Engineer: The target is an exonuclease domain-containing protein from Caenorhabditis.

Target sequence: MTAVYKCPYDNLLILNIATTCEERNFDYPLEIIQFSIVVIDTRTKTIREDVKFNRYVRPIINPMLTDYCKSYTGIAQATVDTAEPFPVVCEQFCEWLQEHDFQETRYAFVALNRQDLWLVAPVPIPSHQAATSSNV

Starting minibinder: MEAIYHKGPDPNSPEVKEFLKRLAKVADEEGYVVFLQTKDGLEYHSSKPYNPDEVVPEEYSSERVHRVLIDVQLKVLNEN

Predicted structure:
Amino acid sequence: MTAVYKCPYDNLLILNIATTCEERNFDYPLEIIQFSIVVIDTRTKTIREDVKFNRYVRPIINPMLTDYCKSYTGIAQATVDTAEPFPVVCEQFCEWLQEHDFQETRYAFVALNRQDLWLVAPVPIPSHQAATSSNV
Amino acid sequence: MEAIYHKGPDPNSPEVKEFLKRLAKVADEEGYVVFLQTKDGLEYHSSKPYNPDEVVPEEYSSERVHRVLIDVQLKVLNEN
Repeated sequence: MTAVYKCPYDNLLILNIATTCEERNFDYPLEIIQFSIVVIDTRTKTIREDVKFNRYVRPIINPMLTDYCKSYTGIAQATVDTAEPFPVVCEQFCEWLQEHDFQETRYAFVALNRQDLWLVAPVPIPSHQAATSSNV
Repeated sequence: MEAIYHKGPDPNSPEVKEFLKRLAKVADEEGYVVFLQTKDGLEYHSSKPYNPDEVVPEEYSSERVHRVLIDVQLKVLNEN
């Protein structure tokens, strides 16, 4: 008896959030500098090349990236210098979700870093790990 | 007012349970802790035989993270 597996999601949104950082400084203010999504179509088991989201974000608190941050993330100073600030990029993300009708499908975000999911969570995360939907 | 846009698969359904089981198995075999968030709520997975609080990729470039997660997810989808 062999049951055929059927994925419960139509789209898997592969998420990465990059932030500013400083080597061995856990109190360094973290600011988002890249918000990036690649989409897997689970029916065809392929990457949806036409629906990627990739936006760099201009940091406000520490606009100059540390050498450590550039090495770790691969993001250049010039890239963030020309980017929009977080509130604008957040709105672009919401528009991207609507443009592609993901809100009408069964979808899930997948990440390697739990904190990345705080940005997209529809339900409040515990206070010590708070991510903001609109206040930052 | 709860919009219909929040509707997703039943989190207690056999299909979701099987997906999460496959994801945990593949992630564990590859040595990663993989997290999943649905539009209905927050769902977590961690490697059982590994310390989930110390799983840190060698680099955090978006290209690297995407490549790892794509490989994991395709294995989950192709398991059979």

Analyst: All structures and binding effects here are computed predictions, not measurements.

Engineer: Can you tell me whether F35L with E58M weakens the starting binder?

Analyst: Yes, it is predicted to be weaker. On the binder's second strand, L35 keeps the backbone hydrogen bond to target A111 but trades contact with target L112 for L117. In a binder loop, position 58 and nearby Y60 both lose touch with target Y72. Either replacement could be responsible, and the starting design remains the incumbent.

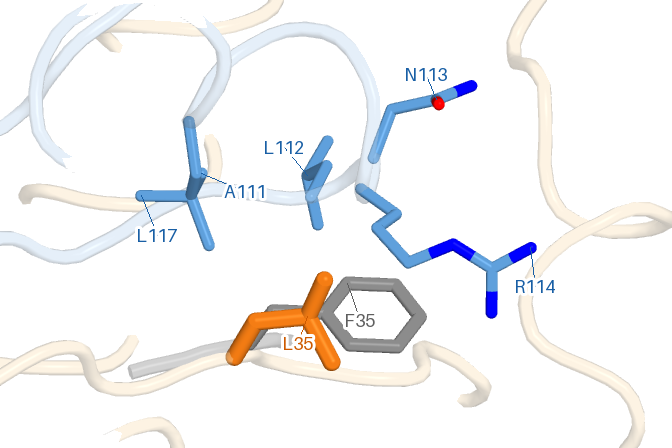
F35L beside target A111, L112 and L117, with the old side chain gray, the new one orange and target residues blue. The close-ups each come from a single predicted structure, whose polar contacts are dashed; a bond that most other predictions lack is treated as absent in the text.

Engineer: Do P9W and P57L make the binder stickier?

Analyst: No, far less sticky in the prediction. Both prolines sit in loops, P9 against target P8, Y9 and R106, and P57 grazing target Y72. The mutant cannot be placed reliably, so lost loop rigidity or crowding by tryptophan are only possibilities.

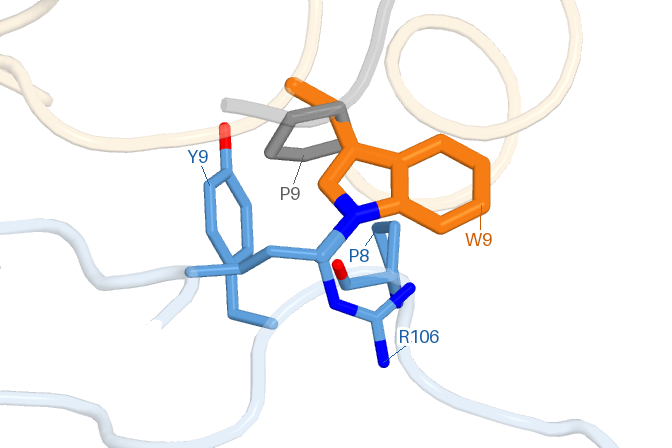
P9W with target P8, Y9 and R106.

Engineer: True or false: the Y60Q mutant binds less tightly than the incumbent.

Analyst: False; it is predicted to bind more tightly and becomes the incumbent. This loop position still rests against target Y72 and now adds a hydrogen bond between their backbones. The slimmer glutamine may let the main chains approach each other.

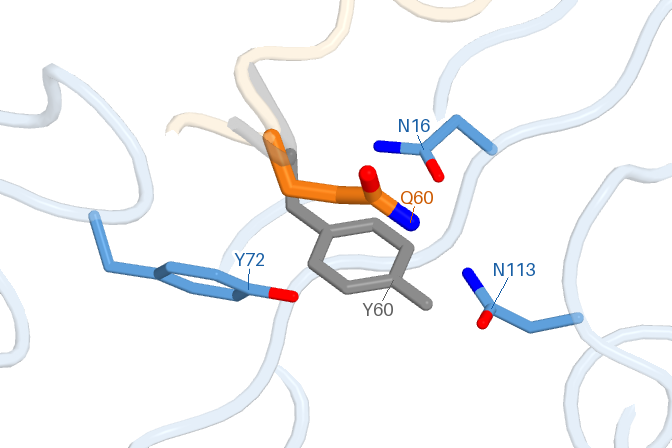
Y60Q with target N16, Y72 and N113.

Engineer: Would F35A with L69Y make a weaker binder?

Analyst: Yes, a much weaker one is predicted, with no dependable bound arrangement. Binder F35 lies along target L112, N113 and R114, while L69, on the second helix, nestles among target I14, V110, A111 and L112. Alanine removes a ring and tyrosine may overfill a nonpolar site, but their effects cannot be separated.

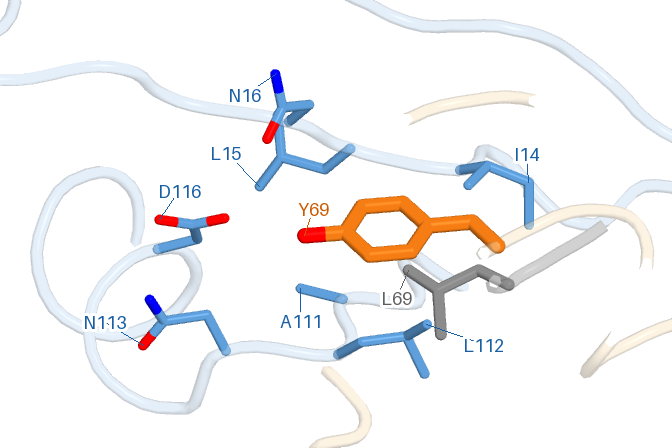
L69Y with target I14, A111 and L112.

Engineer: Is the binder stickier with H6I and K7L?

Analyst: Yes, it is modelled as stickier, and both are carried forward. Previously these first-strand positions hardly engage the target. Now the binder shifts: I6 meets target V110, and L7 forms a backbone hydrogen bond with target F109 while touching that residue, L117 and A121. Binder Y5 takes over from F35 in bonding to target A111, and binder P9 leaves target P8 and R106. Together, the nonpolar replacements seem to favor pairing the first strand with the target's hydrophobic strand.

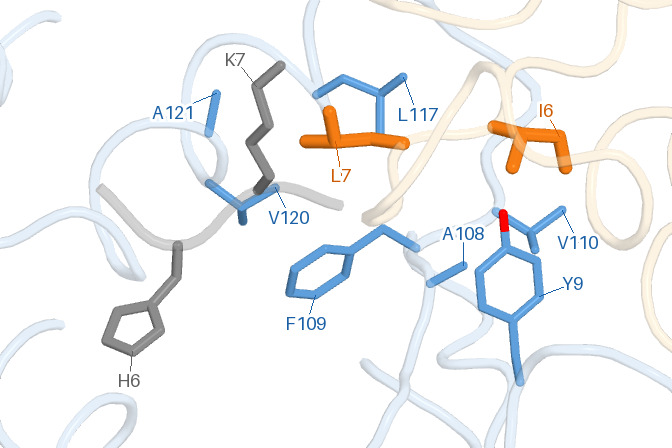
K7L and H6I near target F109, V110, L117 and A121, with the old binder laid onto the new pose.

Engineer: True or false: E2Q with F19L loosens binding.

Analyst: False; predicted binding is roughly equal, so the incumbent stays. First-strand position 2 loses a faint contact with target L112. On the first helix, L19 retains target C7, P8 and Y9 but no longer reaches L12. New contacts from binder P9 and V16 to target Y9 may compensate.

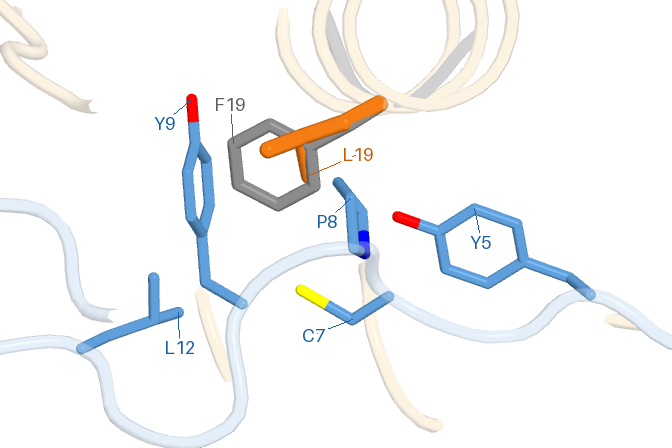
F19L with target C7, P8, Y9 and L12.

Engineer: I wonder whether R22Y with Q37W weakens the binder.

Analyst: Yes, computed binding is weaker. First-helix position 22 touches target Y5 either way. On the second strand, W37 spreads over target R114, L117, W118 and A121 but gives up glutamine's hydrogen bond to R114. Binder E15 and F19 also lose target P8 and L12, respectively. The added bulk apparently fails to repay these losses.

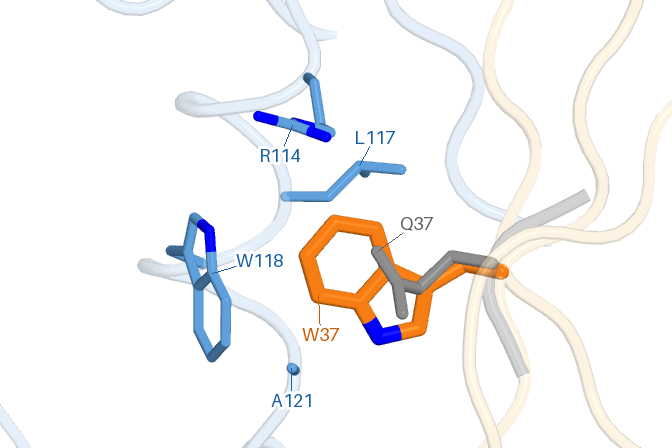
Q37W with target R114, L117, W118 and A121.

Engineer: Does Q60Y make it stickier?

Analyst: No, it is predicted to be less sticky. The restored tyrosine only brushes target Y72, and the backbone hydrogen bond disappears. This single reversal supports glutamine in the loop even after the binder's shift.

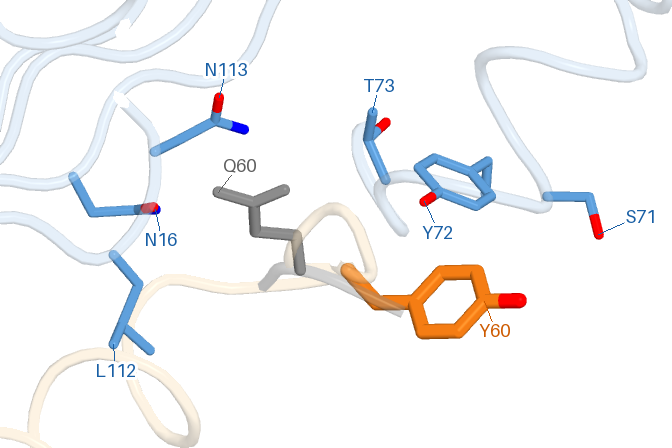
Q60Y with target S71, Y72, T73 and L112.

Engineer: True or false: the mutant with Y5L and E59V binds less tightly.

Analyst: True, far less tightly by prediction. First-strand L5 keeps the backbone bond to target A111 but loses the ring's contact with target L112, and binder Q37 loses its bond to target R114. Yet loop residue V59 gains a backbone hydrogen bond to target Y72, and binder E2 picks up target L112. The missing ring may matter, but these contacts do not explain so large a drop.

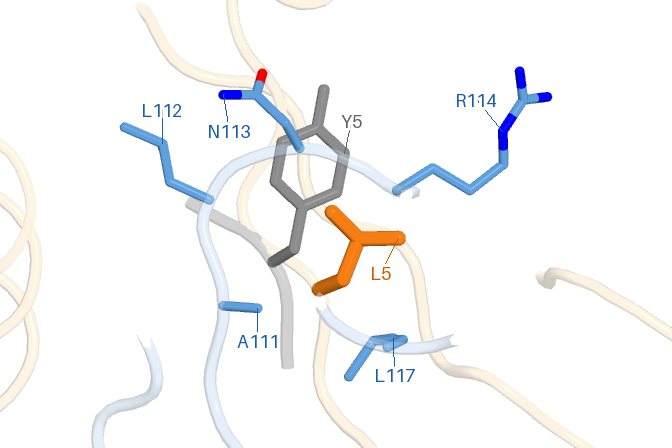
Binder Y5L with target A111, L112, R114 and L117.

Engineer: Could you say whether I4V with I70V gives a weaker binder?

Analyst: Not weaker, just equivalent in the prediction. First-strand position 4 only skims target V110, A111 and L112 in either form. On the second helix, V70 keeps target I47 and adds I40. Both replacements preserve branched, nonpolar chemistry, which may explain the tie. Neither is kept.

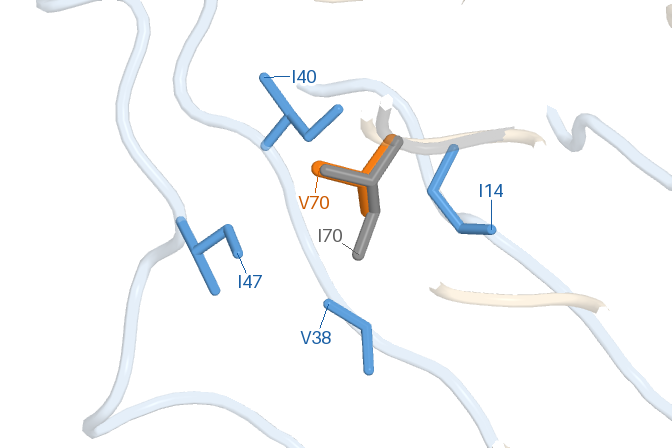
I70V with target I14, V38, I40 and I47.

Engineer: Do I4F and Y5W make the binder stickier?

Analyst: No, about equally sticky as modelled. On the first strand, F4 reaches target L112, and W5 preserves tyrosine's contacts while also leaning on target A111. Binder I70 gains nonpolar neighbors, but F19 loses target L12. Larger rings seem tolerated without net benefit, and the incumbent stands.

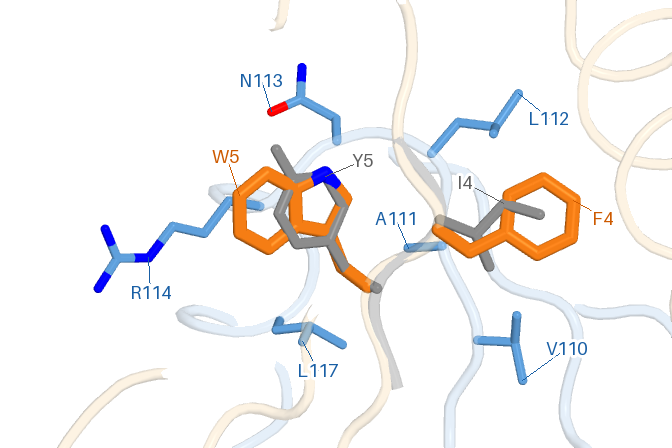
Binder Y5W and I4F with target A111, L112, R114 and L117.

Engineer: True or false: H66Q binds less tightly than the incumbent.

Analyst: False; expected binding is roughly equal, and H66 stays. On the second helix, glutamine keeps target V38 but loses target I14 and the hydrogen bond to target S36. Binder S62 also loses its bond to target N16. These interactions appear dispensable.

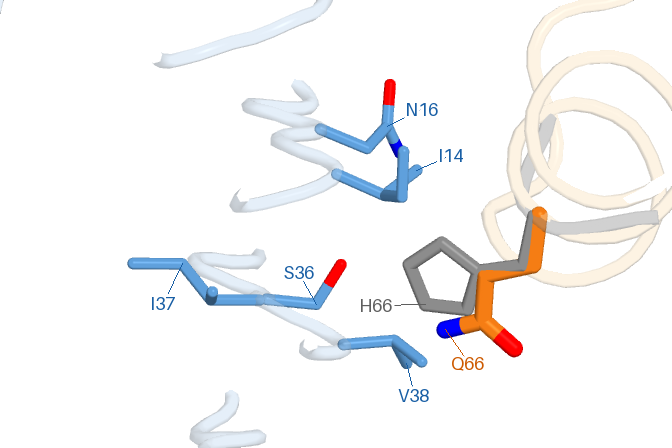
H66Q with target I14, N16, S36 and V38.

Engineer: Might I70A with Q73L make a weaker binder?

Analyst: Not weaker; predicted to be stronger, in fact, and this becomes the incumbent. Both sit on the second helix. L73 keeps glutamine's contacts with target L12 and I40 and adds I14 and V110, while A70 largely withdraws from target I47. Binder I6 gains target A108 and binder L74 gains target I40, though L7 no longer nestles against target F109. Leucine plausibly suits this greasy patch better than a polar amide, with alanine perhaps making room, but neither is tested alone.

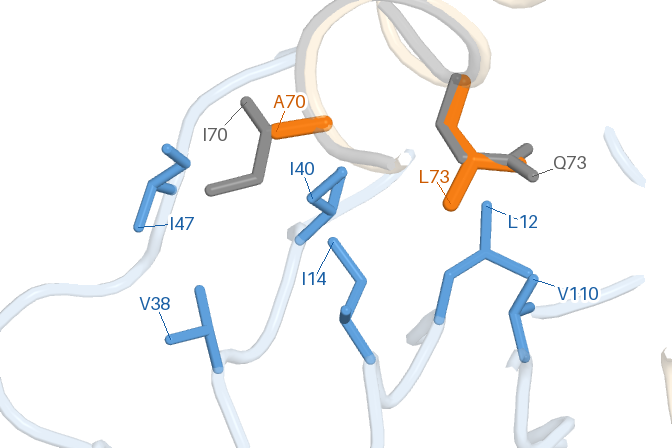
Q73L and I70A with target L12, I14, I40, I47 and V110.

Engineer: Does Y5F with H66E make it stickier?

Analyst: No, computed stickiness is about the same, so neither is adopted. First-strand F5 retains tyrosine's contacts, suggesting the hydroxyl is unnecessary. Second-helix E66 exchanges the hydrogen bond to target S36 for a salt bridge with target K52, while binder S62 loses bonds to target N16 and S36. The polar changes may cancel.

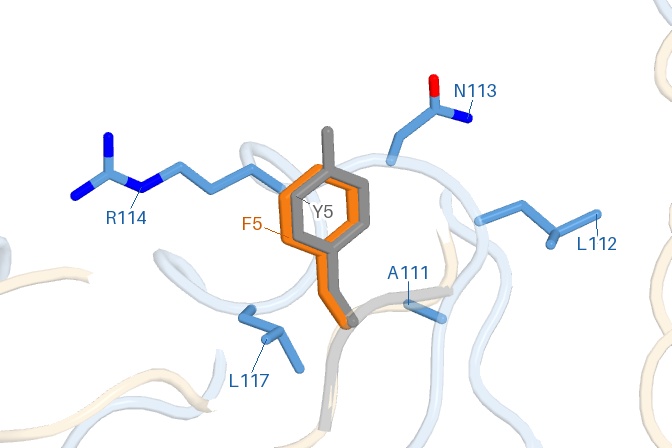
Binder Y5F with target A111, L112, N113, R114 and L117.

Engineer: True or false: R22W loosens the binder's hold.

Analyst: False; the predicted hold is much the same, and R22 remains. Either side chain lies against target Y5 from the first helix, while the mutant loses binder E15's contact with target P8. An aromatic ring seems to offer no advantage here.

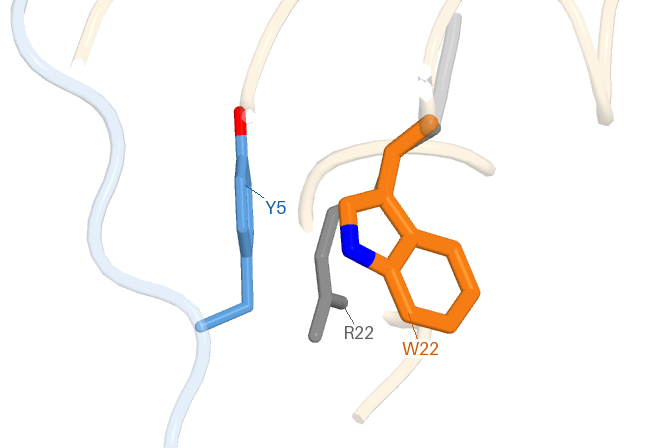
R22W with target Y5.

Engineer: Can you tell me if A3D with L42Y weakens binding?

Analyst: Yes, the prediction is weaker. First-strand position 3 stays at the fringe of target A111 and L112. Third-strand Y42 keeps target R114 and adds a hydrogen bond to target W118, but binder Q37 loses its bond to R114. That loss may be the cost, or aspartate may sit poorly in a strand.

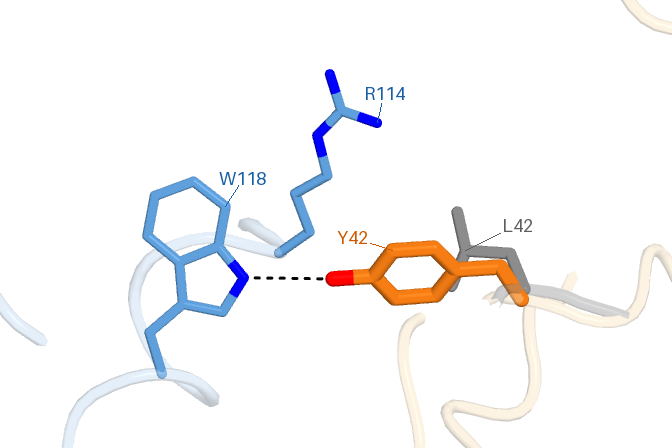
L42Y with target R114 and W118.

Engineer: Is the L7M mutant stickier?

Analyst: No, it is modelled as about equally sticky and is not kept. Methionine preserves the first strand's backbone bond to target F109 and contact with L117, exchanging target A121 for I125. Binder S62 loses bonds to target N16 and S36, while F19 gains a backbone bond to target Y5. A flexible nonpolar side chain seems to serve equally well.

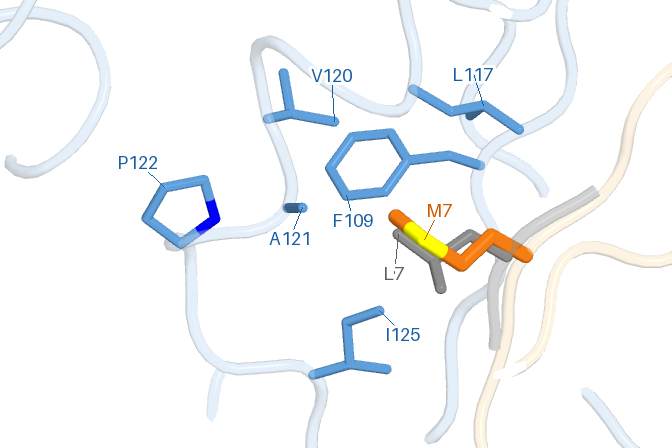
L7M with target F109, L117, A121 and I125.

Engineer: True or false: L7I binds less tightly than the incumbent.

Analyst: False; predicted binding is comparable, and L7 stays. Isoleucine keeps the backbone bond and target L117, losing target A121 but settling against target F109. Strand pairing with a nonpolar side chain probably matters more than exact shape.

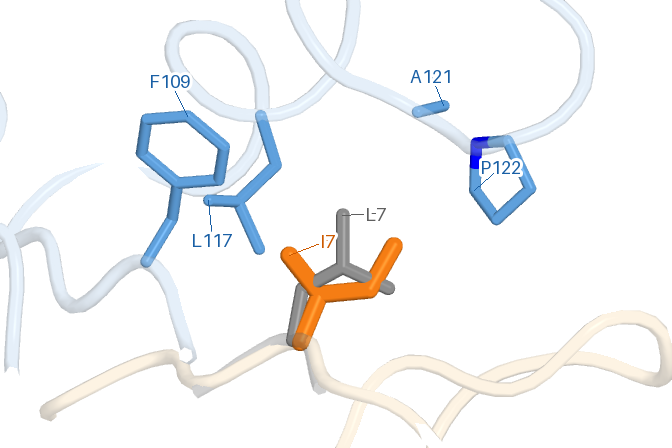
L7I with target F109, L117 and A121.

Engineer: Which design is best overall?

Analyst: The one carrying H6I, K7L, Y60Q, I70A and Q73L. It is predicted to bind far better than the start, with a confidently modelled interface.

Final sequence: MEAIYILGPDPNSPEVKEFLKRLAKVADEEGYVVFLQTKDGLEYHSSKPYNPDEVVPEEQSSERVHRVLADVLLKVLNEN

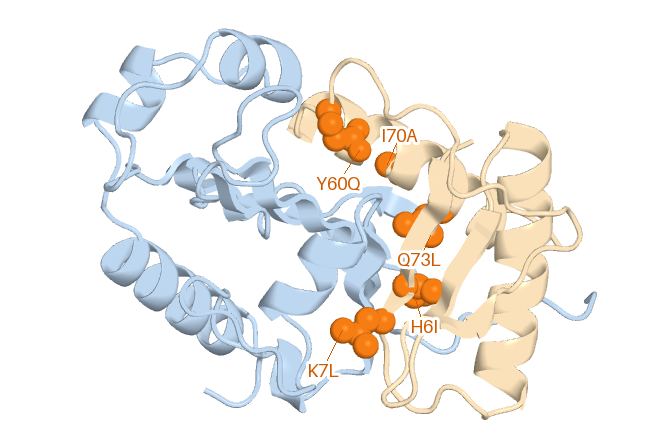
The final complex, with the target pale blue, the binder pale orange and side chains that differ from the start as orange spheres.

Engineer: What does this target want from a binder?

Analyst: The predictions favor a strand whose positions 5 and 7 pair with the backbone of target A111 and F109. Tyrosine, phenylalanine or tryptophan suits binder position 5, isoleucine fits at 6, and leucine, methionine or isoleucine serves at 7.

They also favor a nonpolar helix face, with binder L69 and L73 covering target L12, I14, I40, V110 and L112, and alanine sufficing at 70. Glutamine is preferred to tyrosine at binder position 60, where the backbone bonds to target Y72. Binder F19 covers target C7, P8 and Y9, while positions 4, 22 and 66 tolerate the alternatives tried.

The predictions caution against disturbing binder Q37's hydrogen bond to target R114, which is missing in several weaker mutants. The largest predicted losses accompany replacing binder P9 and P57, combining F35A with L69Y, and combining Y5L with E59V, though no single replacement can be blamed. Avoid adding bulk merely to touch more of the target, since extra contacts often bring no predicted gain.